# Reading the interface of a minibinder, substitution by substitution

The starting design is a 70-residue minibinder with three helices, modelled against a Flavobacteriia protein of the polyketide cyclase / dehydrase and lipid transport family.

Target: MVEYSTIVKASLEKVWQHLILKIEKPENFVPGVSDVIILEKNEDFVNRKMTITTPENATTLVEKITFVPYKVRFLLLEHPKFEGYVDNDIKFISENETEMTFTINWKDKTTQFEFDNSEMVKNAVLKTKTFIENN

Starting design: GKEKLRPIFQNFADFFEEQSKNNPLFKKKLKKFEKAFKKAFGDDSDDIDEDELKELQAVLSDLAKDFFPL

Modelled complex:
Amino acid sequence: MVEYSTIVKASLEKVWQHLILKIEKPENFVPGVSDVIILEKNEDFVNRKMTITTPENATTLVEKITFVPYKVRFLLLEHPKFEGYVDNDIKFISENETEMTFTINWKDKTTQFEFDNSEMVKNAVLKTKTFIENN
Amino acid sequence: GKEKLRPIFQNFADFFEEQSKNNPLFKKKLKKFEKAFKKAFGDDSDDIDEDELKELQAVLSDLAKDFFPL
Repeated sequence: MVEYSTIVKASLEKVWQHLILKIEKPENFVPGVSDVIILEKNEDFVNRKMTITTPENATTLVEKITFVPYKVRFLLLEHPKFEGYVDNDIKFISENETEMTFTINWKDKTTQFEFDNSEMVKNAVLKTKTFIENN
Repeated sequence: GKEKLRPIFQNFADFFEEQSKNNPLFKKKLKKFEKAFKKAFGDDSDDIDEDELKELQAVLSDLAKDFFPL
């Protein structure tokens, strides 16, 4: 399990609204996202299908997304290789400073191997920080 | 040891080979991984060179980026 934290120069509510936006509009936050389909949505969760496309590959996945005050969980329901979840957590620091933490807990479905995601998590946190601070 | 690690990395190799069937650009990245895998596991030694394992893990991480929704 790997995590990375940063300070976002924005209010708690602004950061929270962006994390909520990410649920239905992940293409603004996650590189290569396409074909976003909301399979089911209610007060308790969102089931979302999407495709991650790079020049080298395209992967389709399904996530069950749950949220409680200041925490969003992206649980893998379908993925060709991995199982687990990603968490986005935020914490009040001051009126224009919010601590944002992403945590990844993914394992190989077959071997249960967990490789080092540290660089990917850091890059995702910093990219999201930049988007929030500019929008 | 080596005997515990080989099946893990072989499982990744098999997965990436399957993904590469329809993408020549991914096949190029896969050859990098296969070379690093062969270097780390290709001799009869029971022990893996730490530098070779580190290189293999770095190539694996680079290949795996395309499968994460972050």

The binder's first helix lies against target loops around Lys81 and Phe113, while its second faces target Glu56. The third leads into a short tail that nestles among hydrophobic target residues, including Phe82, Trp106 and Met120.

All structures and binding effects here come from computation rather than experiment. Each trial makes one substitution in the parent sequence, the best design so far.

## Ala64His

Binder Ala64, in the third helix, rests against target Phe115. Is predicted binding weaker or stronger with Ala64His?

Weaker, so alanine stays. The variant has no reliable placement on the target, which leaves crowding by the larger histidine as only a possible cause.

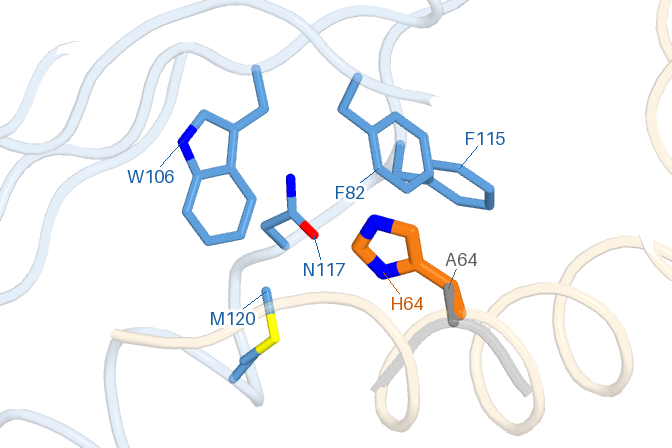
Ala64His is shown near target Phe115 and Met120, with the old side chain gray, the new one orange and target residues blue. Each close-up shows one of several predicted models, with close polar atoms joined by dashes; only those that persist from model to model count as bonds in the text.

## Phe9Pro

Binder Phe9, in the first helix, only grazes target Phe113. Is it true that Phe9Pro leaves binding about equal?

No, predicted binding is far worse, and the binder's position becomes uncertain. Proline lacks a backbone hydrogen-bond donor and probably disrupts the helix that presents neighboring interface residues.

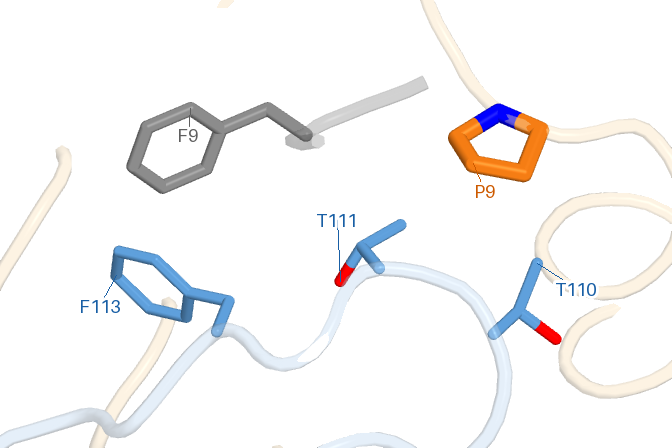
Phe9Pro is overlaid on the earlier pose, near target Thr111 and Phe113.

## Phe68Met

In the binder's tail, Phe68 touches target Phe82, Ile104, Trp106, Phe115, Asn117 and Met120. Does Phe68Met make binding tighter, looser or the same?

Tighter, by prediction, and Met68 joins the parent sequence. It gives up Ile104 and Asn117 but keeps the other partners, while binder Phe12 gains target Phe115. A flexible hydrophobic chain may fit here more easily than a rigid ring.

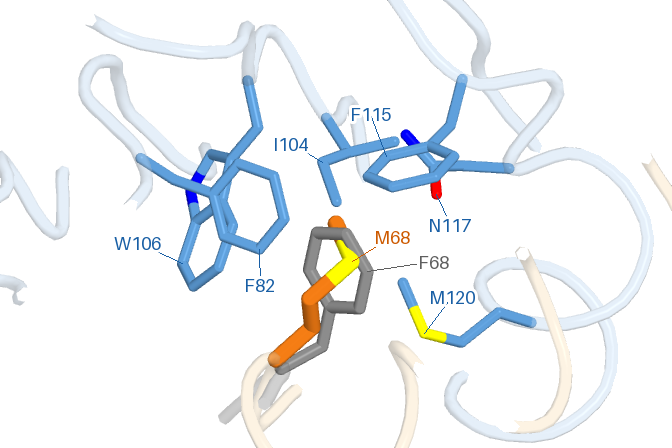
Phe68Met is shown among target Phe82, Trp106, Phe115 and Met120.

## Leu70Phe

Leu70 ends the binder, against target Val86, Ile104, Met120, Val121 and Ala124. Is the Leu70Phe variant predicted to bind more strongly?

Yes, and the substitution is carried forward. Phe70 trades Val121 and Ala124 for Trp106, suggesting a benefit from aromatic packing. Elsewhere, binder Asp66 gains contacts with target Thr54 and Asn57, while binder Asn23 and Leu25 release target Pro55.

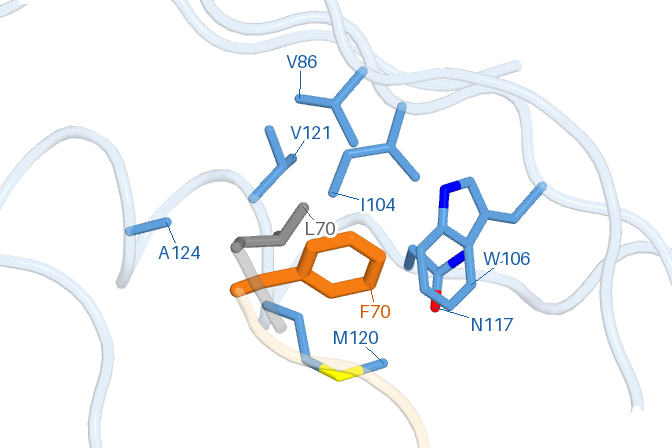
Leu70Phe is shown with target Val86, Ile104, Trp106 and Met120.

## Phe67Ile

Binder Phe67 closes the third helix, lying against target Asn57 and Thr59 while its backbone hydrogen-bonds to His79. Does Phe67Ile improve or worsen binding?

It greatly worsens predicted binding. Isoleucine keeps Thr59 and the hydrogen bond and adds packing against His79, Lys81 and Phe82, but loses Asn57. Binder Phe70 also loses target Trp106. The ring's reach may matter more than the added contacts.

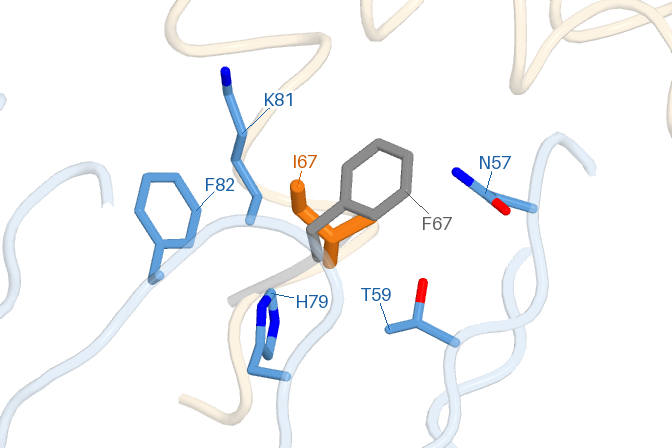
Phe67Ile is shown with target Asn57, Thr59 and His79.

## Phe15Ala

Binder Phe15, in the first helix, covers target Pro80 and Lys81. Would Phe15Ala be worth keeping?

No, computed binding declines sharply, and no dependable pose emerges. Alanine's methyl group is probably too small to anchor the helix on this loop.

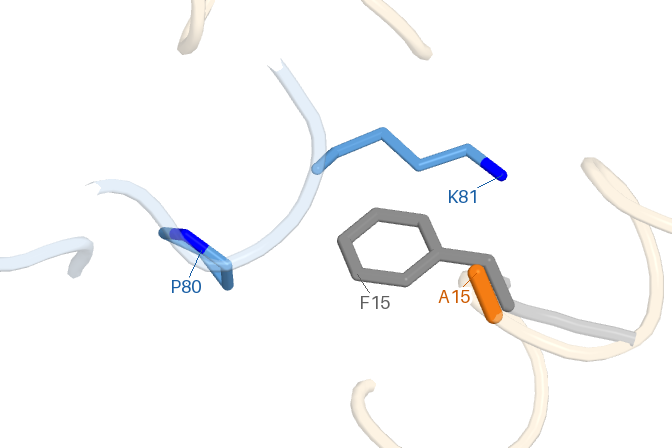
Phe15Ala is overlaid on the earlier pose, beside target Pro80 and Lys81.

## Gln19Ile

Binder Gln19, also in the first helix, just brushes target Asn57. Is binding weaker or stronger with Gln19Ile?

Neither, in the prediction, so glutamine stays. Isoleucine makes similarly faint contact, suggesting that this position contributes little.

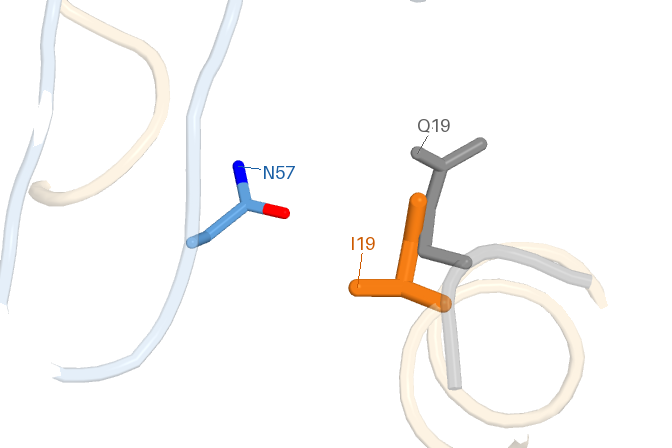
Gln19Ile is shown near target Asn57.

## Phe12Leu

From the first helix, binder Phe12 meets target Lys81, Phe82, Phe113 and Phe115. Do the Phe12Leu variant and the parent sequence bind about equally?

No, the variant is predicted to bind worse. Leucine holds only Phe113 and Phe115, apparently failing to bridge the two target loops. Binder Ile8 gains target Thr111, but binder Phe70 loses Trp106.

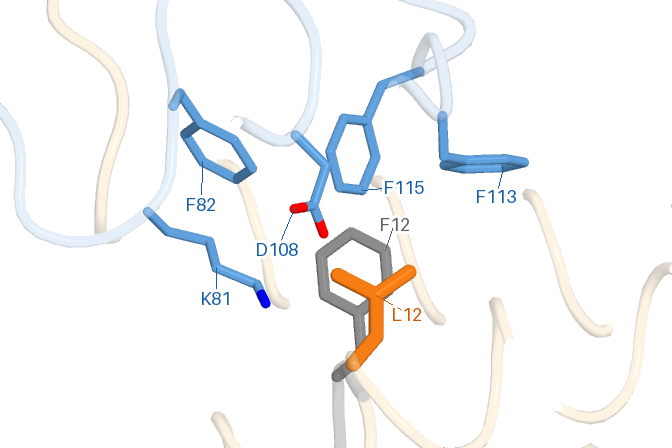
Phe12Leu is shown with target Lys81, Phe82, Phe113 and Phe115.

## Phe67Ser

Binder Phe67 still spans target Asn57 and Thr59. What is the verdict on Phe67Ser: tighter, looser or the same?

Much looser, as modelled. Serine retains Thr59 and the backbone bond to His79 but loses Asn57, and binder Phe70 parts from target Trp106. New contacts elsewhere, with target Pro55 and Ala124, apparently cannot replace the ring.

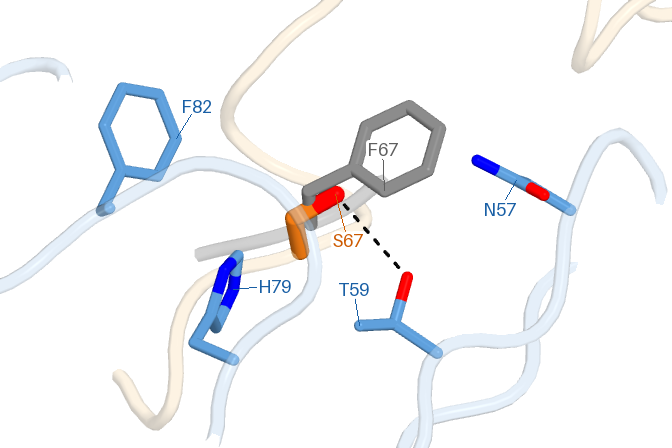
Phe67Ser is shown with target Asn57, Thr59 and His79.

## Asp66Leu

Binder Asp66, in the third helix, hydrogen-bonds to target Thr54, touches Asn57 and sits near Glu56. Is Asp66Leu predicted to strengthen binding?

Yes, and Leu66 enters the parent sequence. It leans on Thr54 and Glu56, while binder Asn23 and Leu25 regain target Pro55. Relieving repulsion between two negative charges probably outweighs the lost hydrogen bond.

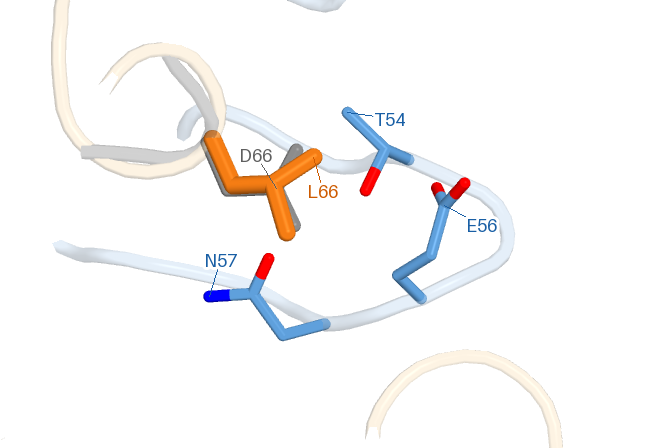
Asp66Leu is shown beside target Thr54, Glu56 and Asn57.

## Phe12Ile

Binder Phe12 now contacts target Lys81, Phe82 and Phe113. Does Phe12Ile help or harm binding?

It harms predicted binding severely. Like leucine, isoleucine reaches only Phe113 and Phe115. Other binder residues gain contacts on that loop, but Met68 loses target Phe115 and Phe70 loses target Trp106. The bridge to Lys81 and Phe82 again seems important.

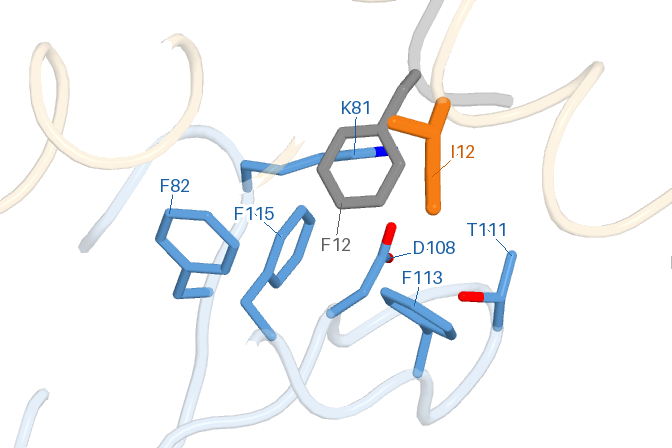
Phe12Ile is shown with target Lys81, Phe82, Phe113 and Phe115.

## Leu60Ala

Binder Leu60, in the third helix, touches target Phe115. Would Leu60Ala be worth adopting?

Not especially: predicted binding barely changes, and leucine stays. Alanine still reaches Phe115, so bulk seems dispensable here. Binder Met68 loses Phe115, while binder Phe9 gains target Phe113.

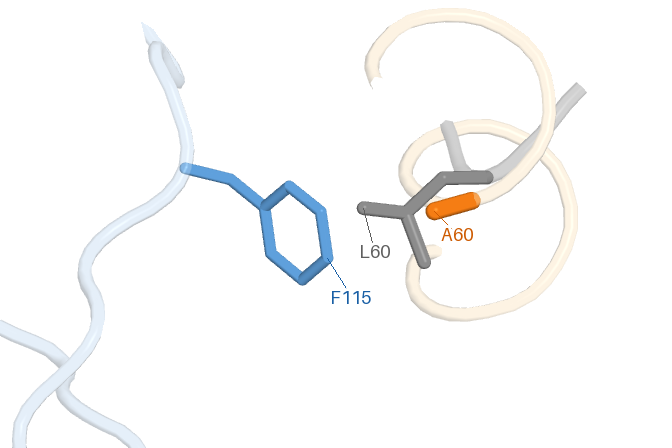
Leu60Ala is shown beside target Phe115.

## Phe67Ile alongside Leu66

Binder Phe67 rests on target Asn57 and Thr59, now with Leu66 as its neighbor. Is binding weaker or stronger with Phe67Ile in this setting?

Far weaker again, by prediction. Isoleucine exchanges Asn57 for packing against His79, Lys81 and Phe82. Binder Phe70 keeps target Trp106 this time, which points to position 67 itself as the cause.

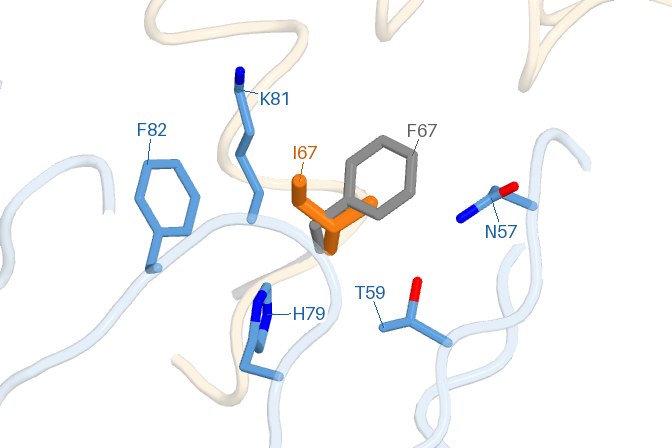
Phe67Ile is shown with target Asn57, Thr59, Lys81 and Phe82.

## Met68Gln

Binder Met68 sits among target Phe82, Trp106, Phe115 and Met120. True or false: does Met68Gln leave binding about equal?

False, since computed binding is worse. Glutamine hydrogen-bonds to target Asn117 but loses Phe115, and binder Pro69 and Phe70 lose target Met50 and Trp106, respectively. Placing a polar amide in these oily surroundings probably costs more than the bond returns.

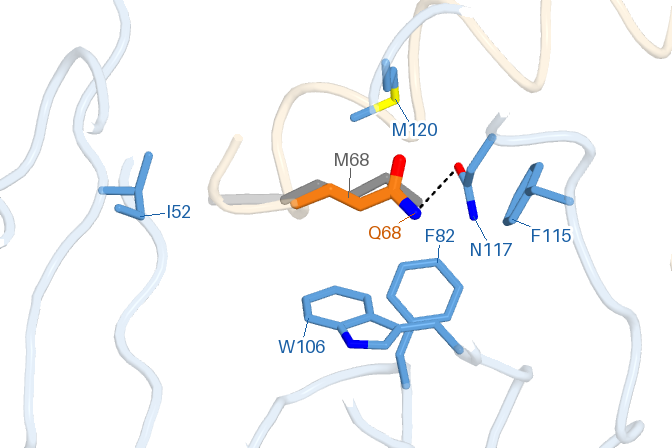
Met68Gln is shown with target Trp106, Phe115 and Asn117.

## Phe67Thr

The ring of binder Phe67 lies across target Asn57 and Thr59. Does Phe67Thr tighten binding, loosen it or leave it alone?

It loosens predicted binding. Threonine preserves Thr59 and the backbone bond to His79 but, like serine and isoleucine, misses Asn57. Binder Phe26 picks up that residue, apparently without making up for the ring.

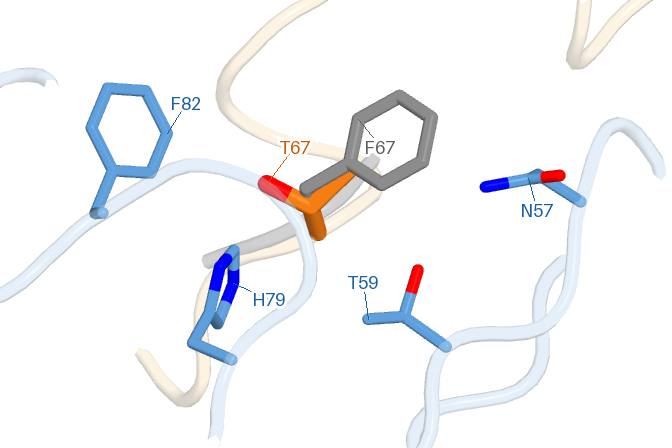
Phe67Thr is shown with target Asn57, Thr59 and His79.

## Phe12Tyr

Binder Phe12 links target Lys81 and Phe82 with Phe113. Is the Phe12Tyr variant expected to bind more strongly?

No, it is expected to bind more weakly. Tyrosine keeps the same partners, so the contacts do not explain the result. Its hydroxyl may be poorly accommodated.

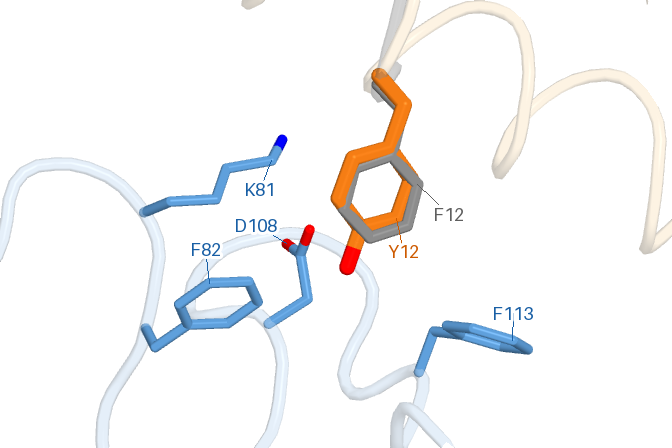
Phe12Tyr is shown with target Lys81, Phe82, Asp108 and Phe113.

## Phe15Met

Binder Phe15 presses against target Pro80 and Lys81. Does Phe15Met improve or worsen binding?

It worsens predicted binding greatly and, as with alanine, leaves the pose unresolved. Since methionine is sizeable and hydrophobic, the flat ring itself probably matters.

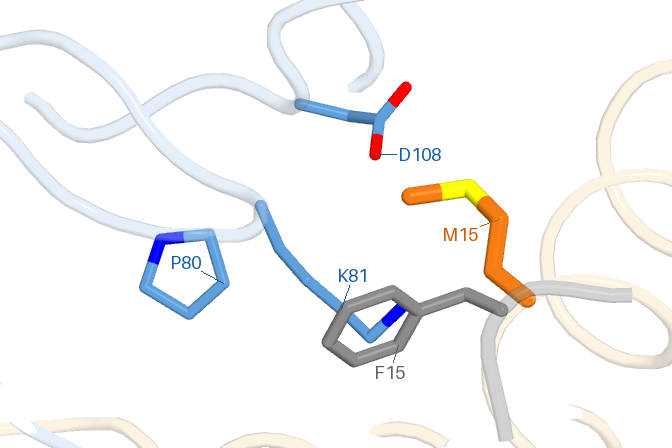
Phe15Met is shown near target Pro80, Lys81 and Asp108.

## Asn23Lys

Binder Asn23, in the loop after the first helix, touches target Glu56 and hydrogen-bonds to the backbone of Pro55 and Glu56. Would Asn23Lys be worth keeping?

Yes, predicted binding improves, and it is kept. Lysine hydrogen-bonds to target Asn57 instead. Binder Phe26 shifts from Glu56 to Asn57, and the backbone of binder Leu66 bonds to Asn57 too. This network may explain the gain, perhaps helped by positive charge near Glu56.

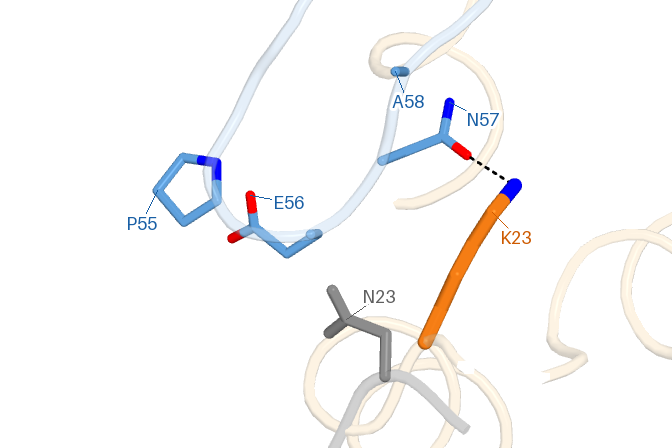
Asn23Lys is shown with target Pro55, Glu56 and Asn57.

## What this target wants from a binder

The best design overall carries Asn23Lys/Asp66Leu/Phe68Met/Leu70Phe. It is predicted to bind far better than the start, with a confidently modelled interface.

Final design: GKEKLRPIFQNFADFFEEQSKNKPLFKKKLKKFEKAFKKAFGDDSDDIDEDELKELQAVLSDLAKLFMPF

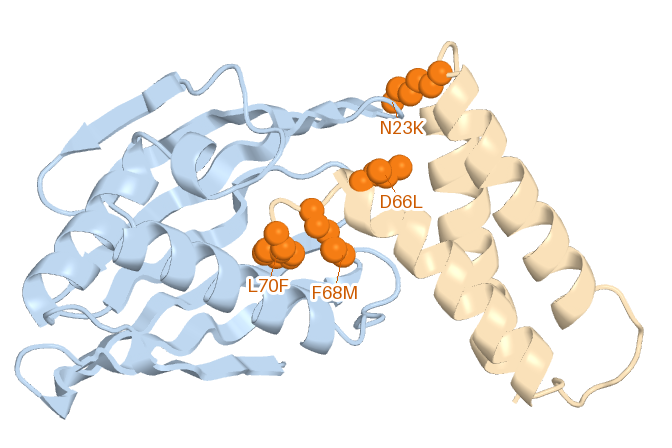
The final complex shows the target in pale blue, the binder in pale orange and the Asn23Lys/Asp66Leu/Phe68Met/Leu70Phe side chains as orange spheres.

The predictions favor phenylalanine at three binder positions: 12 to bridge the target loops bearing Phe82 and Phe113, 15 to cover Pro80 and Lys81, and 67 to span Asn57 and Thr59. In the tail, they favor flexible, nonpolar methionine at 68 and an aromatic ring at 70, both against target Trp106 and Met120. Near target Glu56 and Asn57, they prefer uncharged leucine at 66 and lysine at 23. Binder positions 19 and 60 tolerate the substitutions tried.

The same predictions argue against proline within the first helix, histidine in place of small Ala64, negative charge at 66 and a polar amide at 68. They also discourage replacing the phenylalanines at 12, 15 and 67, even with other hydrophobic side chains.